# Side-chain changes in a minibinder for nucleoside 2-deoxyribosyltransferase

This site on nucleoside 2-deoxyribosyltransferase posed a problem of mixed chemistry. Its helices, strands and loops presented hydrophobic side chains among acids, bases and exposed backbone, so a binder had to cover greasy surface without burying polar groups unpartnered.

Target sequence: MDKKLIYIAHPFGGDDVNVKACEDLVRKLTTNCNNSYVFISPVLNFGHMYVDVDYIDGVNVCLDLLNACDGLLLANAWQTSRGCMAEYAFARAKGITIFSLKDFNL

Starting binder, a helical design of 75 residues: MKEEYKELKEQGFSKEDIAKIFAAVQAYGLFKAAEEGGEDEEEEEELQKAFEKLMDIIAEQNPEARKAVEKIIEQ

This is the structural model for those sequences.
């Protein structure tokens, strides 16, 4: 695949406001930056799973997914989220490239 | 546990294939949400194109992964 796969670390916490914010971000990224990048959001993909899956199992699935990605994008307010902090720590430990919103002109 | 991730692993897809499958399902969902809203036709078209391009890439690399996407979005 010629495009880089970028994992989006975005706050969730079971909050519809966070889901909407994440959806808006992913939509902008997909429409504006898809030439070289494919973006994947655990919030949009796995939001429904949080009802059916233990928290630790959910984190493990997300980290497995992140491990398959070429980069991690830290969304606004990621520092307020323990899930985002875990993803950040994982990316640092594994040497996964970390991007900011400014890297995508946002 | 009704986890599409575990089902895809059991079917033998690589982690990379699974990530691409979920990216395509996500792209389809974004397109359908834009289509349902009907507010921004240009954005809807760009989202549709993003989905279709990703499906083409996936099918070229692993036709079974494309079939997996199609099965998920038809549910």
């Amino acid at each position: 695949m010629d495009k880089k796969l970028i994992y989006i670390a975005h706050p969730f916490g079971g909050d519809d406001v966070n889901v909407k914010a994440c959806e808006d971000l992913v939509r902008k990224l997909t429409t504006n930056c898809n030439n070289s990048y494919v973006f994947i959001s655990p919030v949009l993909n796995f939001g429904h799973m949080y009802v059916d899956v233990d928290y630790i199992d959910g984190v493990n699935v997300c980290l497995d997914l992140l491990n398959a990605c070429d980069g991690l994008l830290l969304a606004n307010a990621w520092q307020t989220s323990r899930g985002c902090m875990a993803e950040y720590a994982f990316a640092r430990a594994k040497g996964i490239t970390i991007f900011s919103l400014k890297d995508f002109n946002l | 546990m009704k986890e599409e991730y575990k089902e895809l692993k059991e079917q033998g897809f690589s982690k990379e294939d699974i990530a691409k499958i979920f990216a395509a399902v996500q792209a389809y969902g974004l397109f359908k949400a834009a289509e349902e809203g009907g507010e921004d036709e240009e954005e809807e078209e760009e989202l549709q194109k993003a989905f279709e391009k990703l499906m083409d890439i996936i099918a070229e690399q692993n036709p079974e992964a494309r079939k997996a996407v199609e099965k998920i979005i038809e549910q």

However plausible they seem, all the structures and binding effects here were computed rather than measured. Each candidate was made from the best design so far, called the template, and compared with it. All changes were to the binder.

## K to F at position 20, E to A at position 74

Engineered into the template, these changes were predicted to loosen binding greatly. Binder K20, in helix 2, had rested on target M1, while binder E74, in helix 4, had no lasting contact. The candidate could not be placed reliably on the target, leaving the cause unresolved.

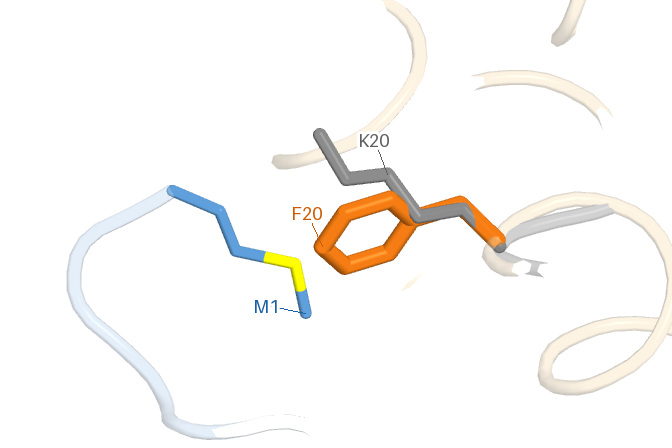
K to F at position 20, overlaid on the template's pose near target M1, with the old side chain gray, the new one orange and target residues blue. These views use one predicted model apiece and draw its polar contacts as dashes; the discussion ignores those that don't recur across predictions.

## A to I at position 19, K to W at position 20

Relative to the template, this pair sharply weakened the modelled association. Binder A19 had grazed target L5, I40, L65 and A68, and no dependable pose emerged once it and its neighbour were enlarged. Crowding was a plausible cause, as was losing the lysine's charge.

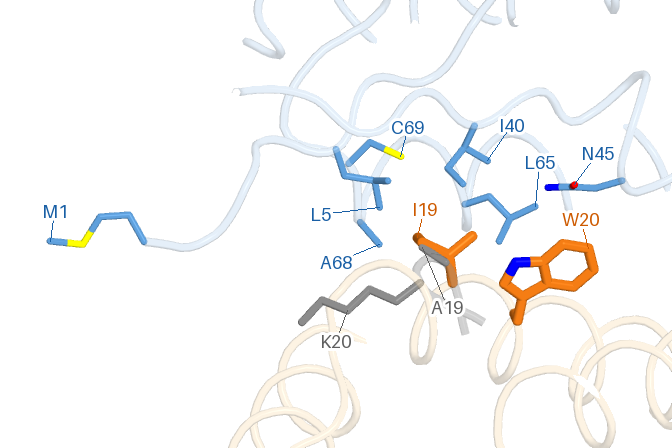
A to I at position 19 and K to W at position 20, with target M1, L5, I40, L65 and A68.

## E to R at position 16, A to R at position 33

The thing to know about these arginines was that they strengthened the predicted interaction. Both replaced helix 2 residues that had hardly reached the target. Binder R16 formed salt bridges with target D2 and D70 and a hydrogen bond to the backbone of A68, while binder R33 packed and paired with target E23. Binder K20 also gained a bridge to target D2.

Long cationic side chains apparently suited these acidic patches, though neither change was isolated. This candidate became the template.

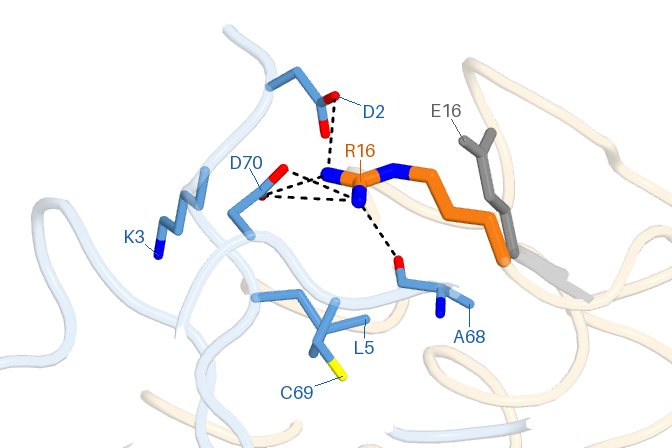
E to R at position 16, with target D2, A68 and D70.

## K to I at position 2, A to D at position 19

These changes left a much weaker binder by prediction. Binder K2, in helix 1, had only skimmed target M49, D54 and G58, whereas binder A19 had sat against target L5. Burying a carboxylate beside leucine would be costly, but without a reliable pose this remained an inference.

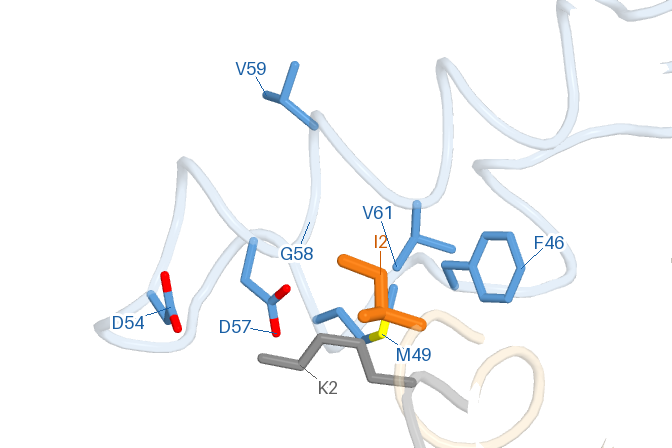
K to I at position 2, overlaid on the template's pose near target M49, D54 and G58.

## K to G at position 20, L to A at position 47

Built into the template, these truncations loosened computed binding considerably. Binder K20 and R16 both lost their salt bridges to target D2. In helix 3, binder L47 had covered target R27, T30 and T31, but alanine merely brushed R27. Either set of losses could have mattered, and glycine may also have destabilized helix 2.

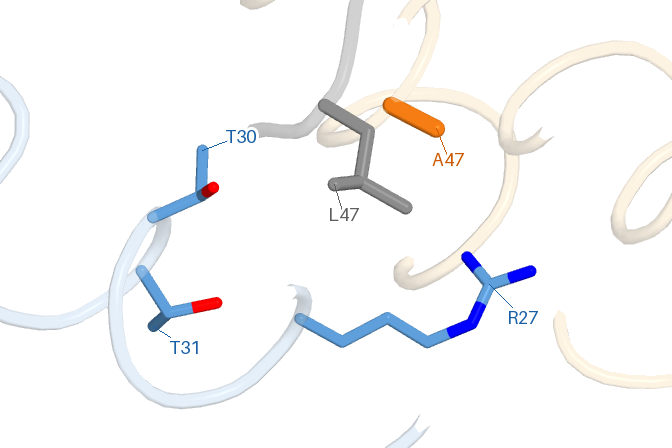
L to A at position 47, with target R27, T30 and T31.

## K to L at position 2, R to E at position 16

Compared with the template, this pair did not appreciably alter the predicted association. Binder L2 settled onto target M49, V53 and V61, while restoring glutamate at position 16 removed the bridges to target D2 and D70 and the bond to A68. A hydrophobic gain may have offset a polar loss. The template was retained.

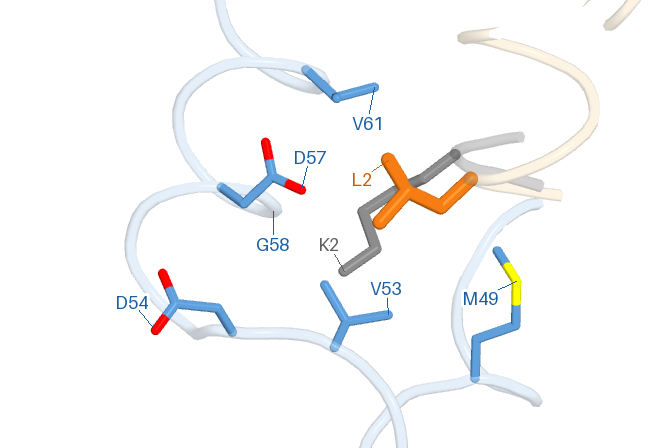
K to L at position 2, with target M49, V53 and V61.

## Y to F at position 5, E to A at position 60

The main point about these changes was that they left the modelled interaction about the same. Binder F5, in helix 1, kept the tyrosine's packing against target V61 and D64, but lost contact with L65 and the hydrogen bond to D64. Binder E60 had scarcely met target M1. The hydroxyl seemed dispensable here, though neither change was kept.

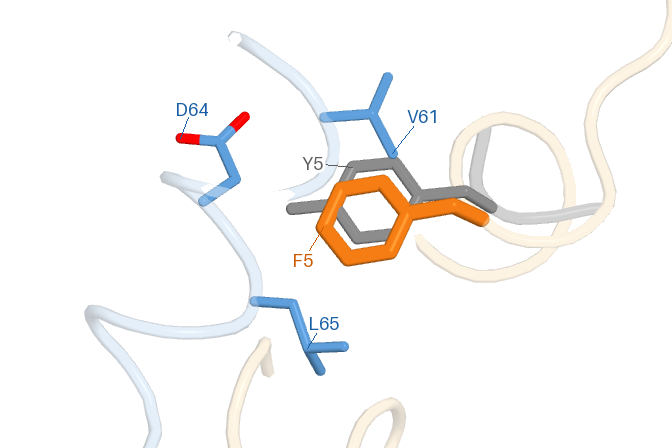
Y to F at position 5, with target V61, D64 and L65.

## A to S at position 19, L to K at position 54

This pair left the design a far weaker predicted binder. Binder A19 had lain against target L5, and binder L54 against target V38, both strand residues. No trustworthy pose was found, but polar replacements probably matched these hydrophobic partners poorly.

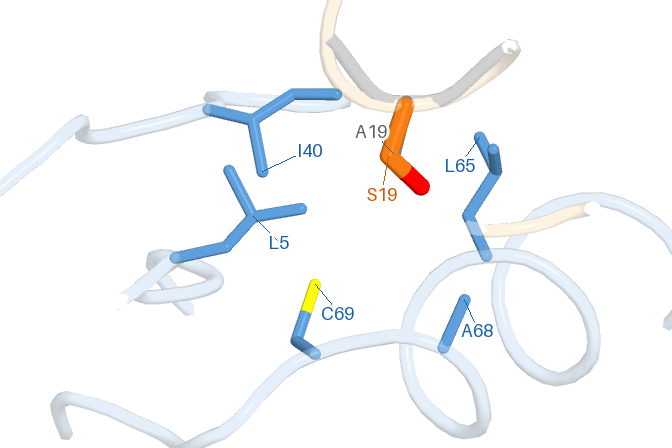
A to S at position 19, with target L5, I40, L65 and A68.

## Q to N at position 26, L to I at position 30

Introduced into the template, these helix 2 changes were expected to loosen binding. Binder Q26 had hydrogen-bonded to target N45 and the backbone of F39 and S41, while lying against I40 and L44. Asparagine, one methylene shorter, lost the F39 bond and that packing, suggesting that reach mattered. Binder I30 exchanged target E23 for L44, and helix 3 lost packing against target R27 and T31, so the cause may have been shared.

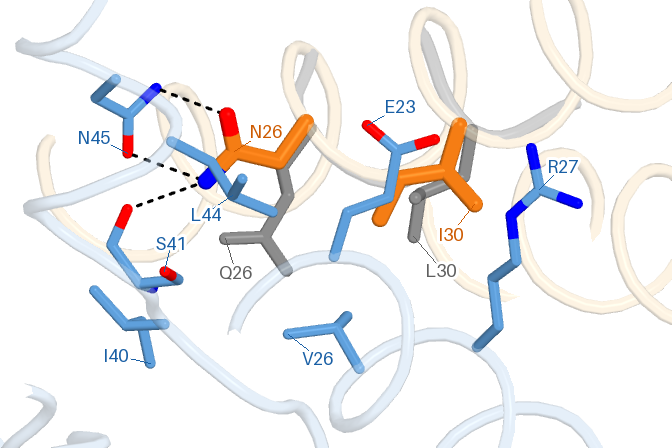
Q to N at position 26 and L to I at position 30, with target E23, V26, R27, S41, L44 and N45.

## E to L at position 43, A to L at position 50

Relative to the template, these helix 3 leucines greatly weakened the computed association. Binder L43 still touched target R27 but could not replace the glutamate's salt bridge. Binder L50 reached target T30, while binder L47 lost target T30 and T31, and binder E46 lost T31. The added bulk may have displaced existing packing, compounding the lost charge pair.

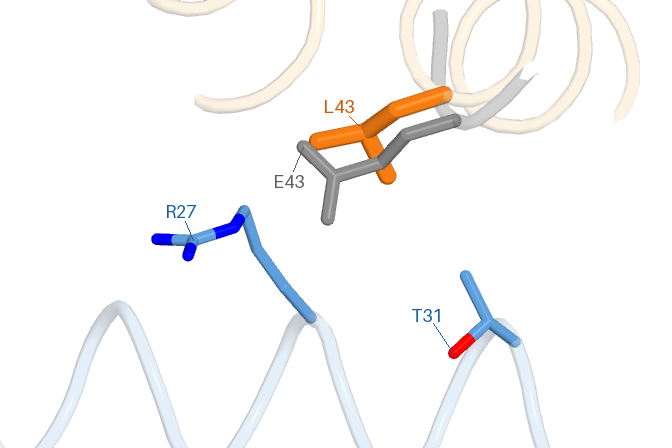
E to L at position 43, with target R27 and T31.

## Y to F at position 5, E to N at position 43

The thing to know about this pair was that it severely weakened the predicted interaction. No reliable pose remained to inspect. Because phenylalanine at position 5 had been tolerated earlier, suspicion fell on position 43, where a short, neutral asparagine could not form the salt bridge to target R27.

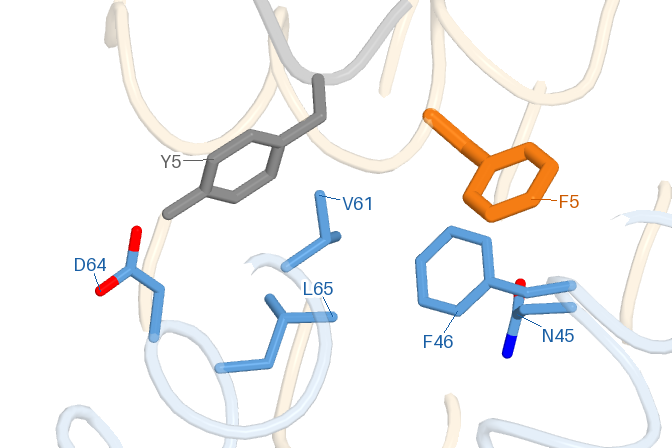
Y to F at position 5, overlaid on the template's pose near target V61, D64 and L65.

## K to V at position 15, G to E at position 37

These helix 2 changes left a stronger binder in the prediction. Binder V15 gave up the lysine's salt bridge to target D64 but packed across D64, L65 and A68. Binder E37 bridged to target R27 where glycine had made no lasting contact.

The gains apparently outweighed like-charge approaches between binder E37 and target E23, and between binder R33 and target R27. Both changes entered the template, their separate contributions unknown.

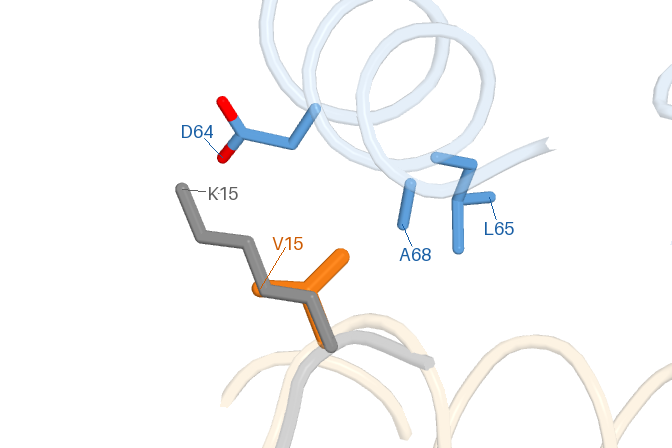
K to V at position 15, with target D64, L65 and A68.

## E to M at position 43, L to I at position 54

Engineered into the template, this pair roughly preserved modelled binding. Binder M43 lay against target R27 in place of the salt bridge, and binder I54 maintained contact with target V38. Losing the acid may have been tolerable now because binder E37 also paired with that arginine, or because flexible methionine fitted better than leucine or asparagine. Neither change was carried forward.

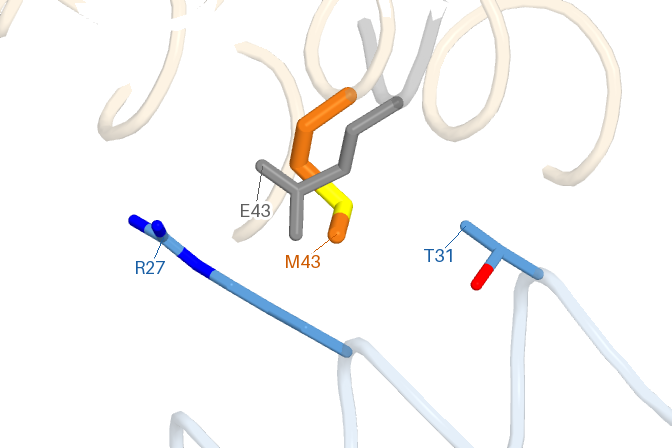
E to M at position 43, with target R27 and T31.

## Q to F at position 26, L to H at position 47

Against the template, these rings markedly weakened the predicted association. Binder F26 touched target L44 but lost all the glutamine's hydrogen bonds, probably leaving target backbone groups unsatisfied. Binder H47 contacted target R27 instead of T30 and T31. With both regions disturbed, the cost could not be apportioned.

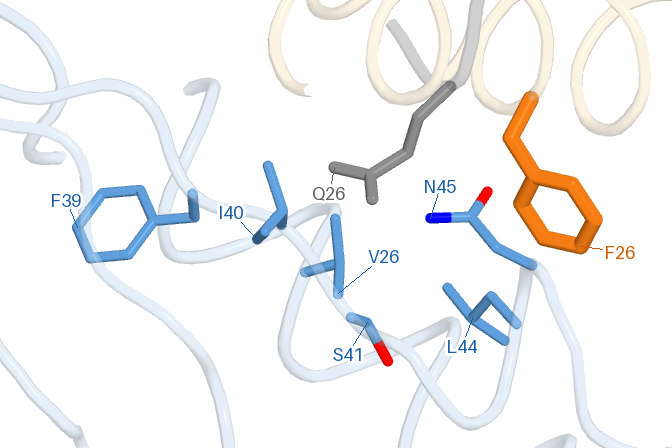
Q to F at position 26, with target F39, I40, S41, L44 and N45.

## A to M at position 19, L to I at position 30

The main point about this pair was that it greatly weakened the computed interaction. Binder M19 packed against target I40 and L65, and binder I30 added target R27 and L44 to the leucine's contacts. Those gains did not explain the result. Binder Y5 and V15 both lost packing against target D64, hinting that methionine had wedged the surfaces apart.

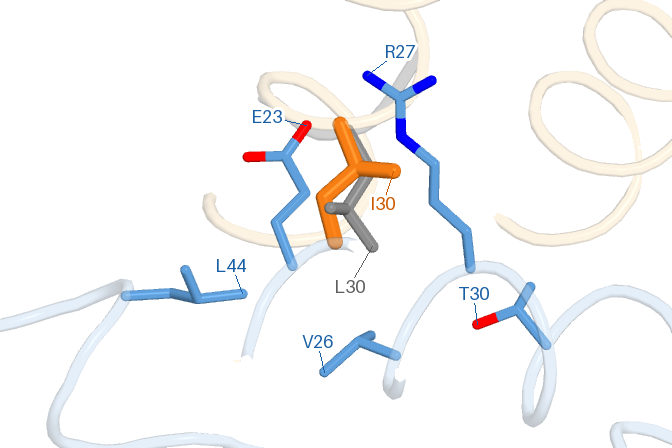
L to I at position 30, with target E23, V26, R27 and L44.

## K to L at position 2, I to Y at position 57

These changes left the design a stronger predicted binder. Binder L2 traded a salt bridge with target D54 for hydrophobic contact with M49 and V61. In helix 3, binder I57 had touched only target K3, whereas tyrosine spread over D2, K3 and V38 and hydrogen-bonded to D2 and the K3 backbone.

A ring with a polar tip seemed suited to this mixed surface, although the leucine may have contributed too. This candidate became the template.

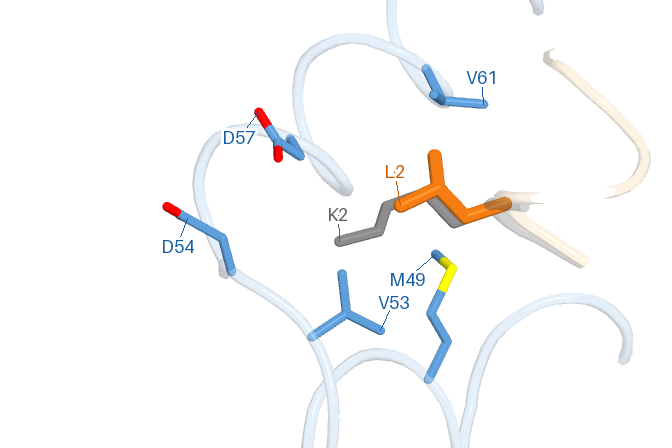
K to L at position 2, with target M49, D54 and V61.

## M to Y at position 1, R to W at position 33

Built into the template, these aromatics were predicted to loosen binding substantially. At the binder's N terminus, Y1 kept the methionine's contact with target F46 and added N45. Binder W33 lay on target R27, giving up the salt bridge to target E23. Binder E37 also lost its bridge to target R27, and binder L2 lost target M49. The new packing apparently could not repay these losses.

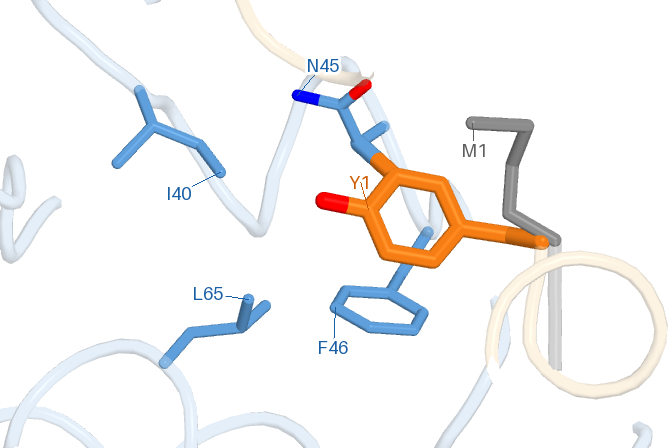
M to Y at position 1, with target N45 and F46.

## The resulting design

The best design overall carried L2, V15, R16, R33, E37 and Y57. It had a confidently modelled interface and was predicted to bind far better than the starting binder.

Final sequence: MLEEYKELKEQGFSVRDIAKIFAAVQAYGLFKRAEEEGEDEEEEEELQKAFEKLMDYIAEQNPEARKAVEKIIEQ

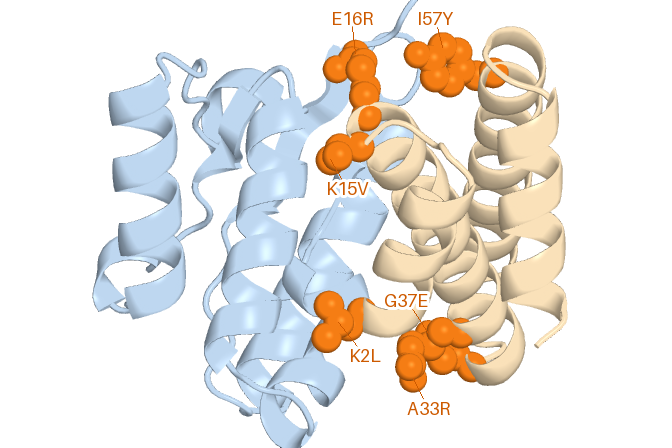
The whole final complex, with the target pale blue, the binder pale orange and side chains that differ from the start as orange spheres.

## What the predictions favored

Around the target's strands, the predictions favored a close fit. Binder Q26 supplied an amide long enough to reach the backbone of target F39 and S41. Position 19 did best as a small alanine, and position 54 accepted leucine or isoleucine against target V38. Further packing came from binder L2 on target M49 and V61, an aromatic at position 5 on target V61, binder V15 on target L65 and A68, and binder L30 and L47 along the target helix spanning E23 to T31. Binder Y57 combined packing with hydrogen bonds at the target's N terminus.

At the charged patches, they favored complementary partners: binder R16 and K20 for the acidic patch of target D2 and D70, binder R33 for target E23, and glutamate at binder position 37 or 43 for target R27.

They disfavored candidates with bulk or polarity at position 19, aromatics or glycine at 20, asparagine or phenylalanine at 26, isoleucine at 30, tryptophan at 33, alanine or histidine at 47, leucine at 50, or lysine at 54. Because changes came in pairs, these individual preferences remained inferences. Added bulk generally fared poorly when it came at the expense of neighbouring packing or left the target's backbone without hydrogen-bond partners.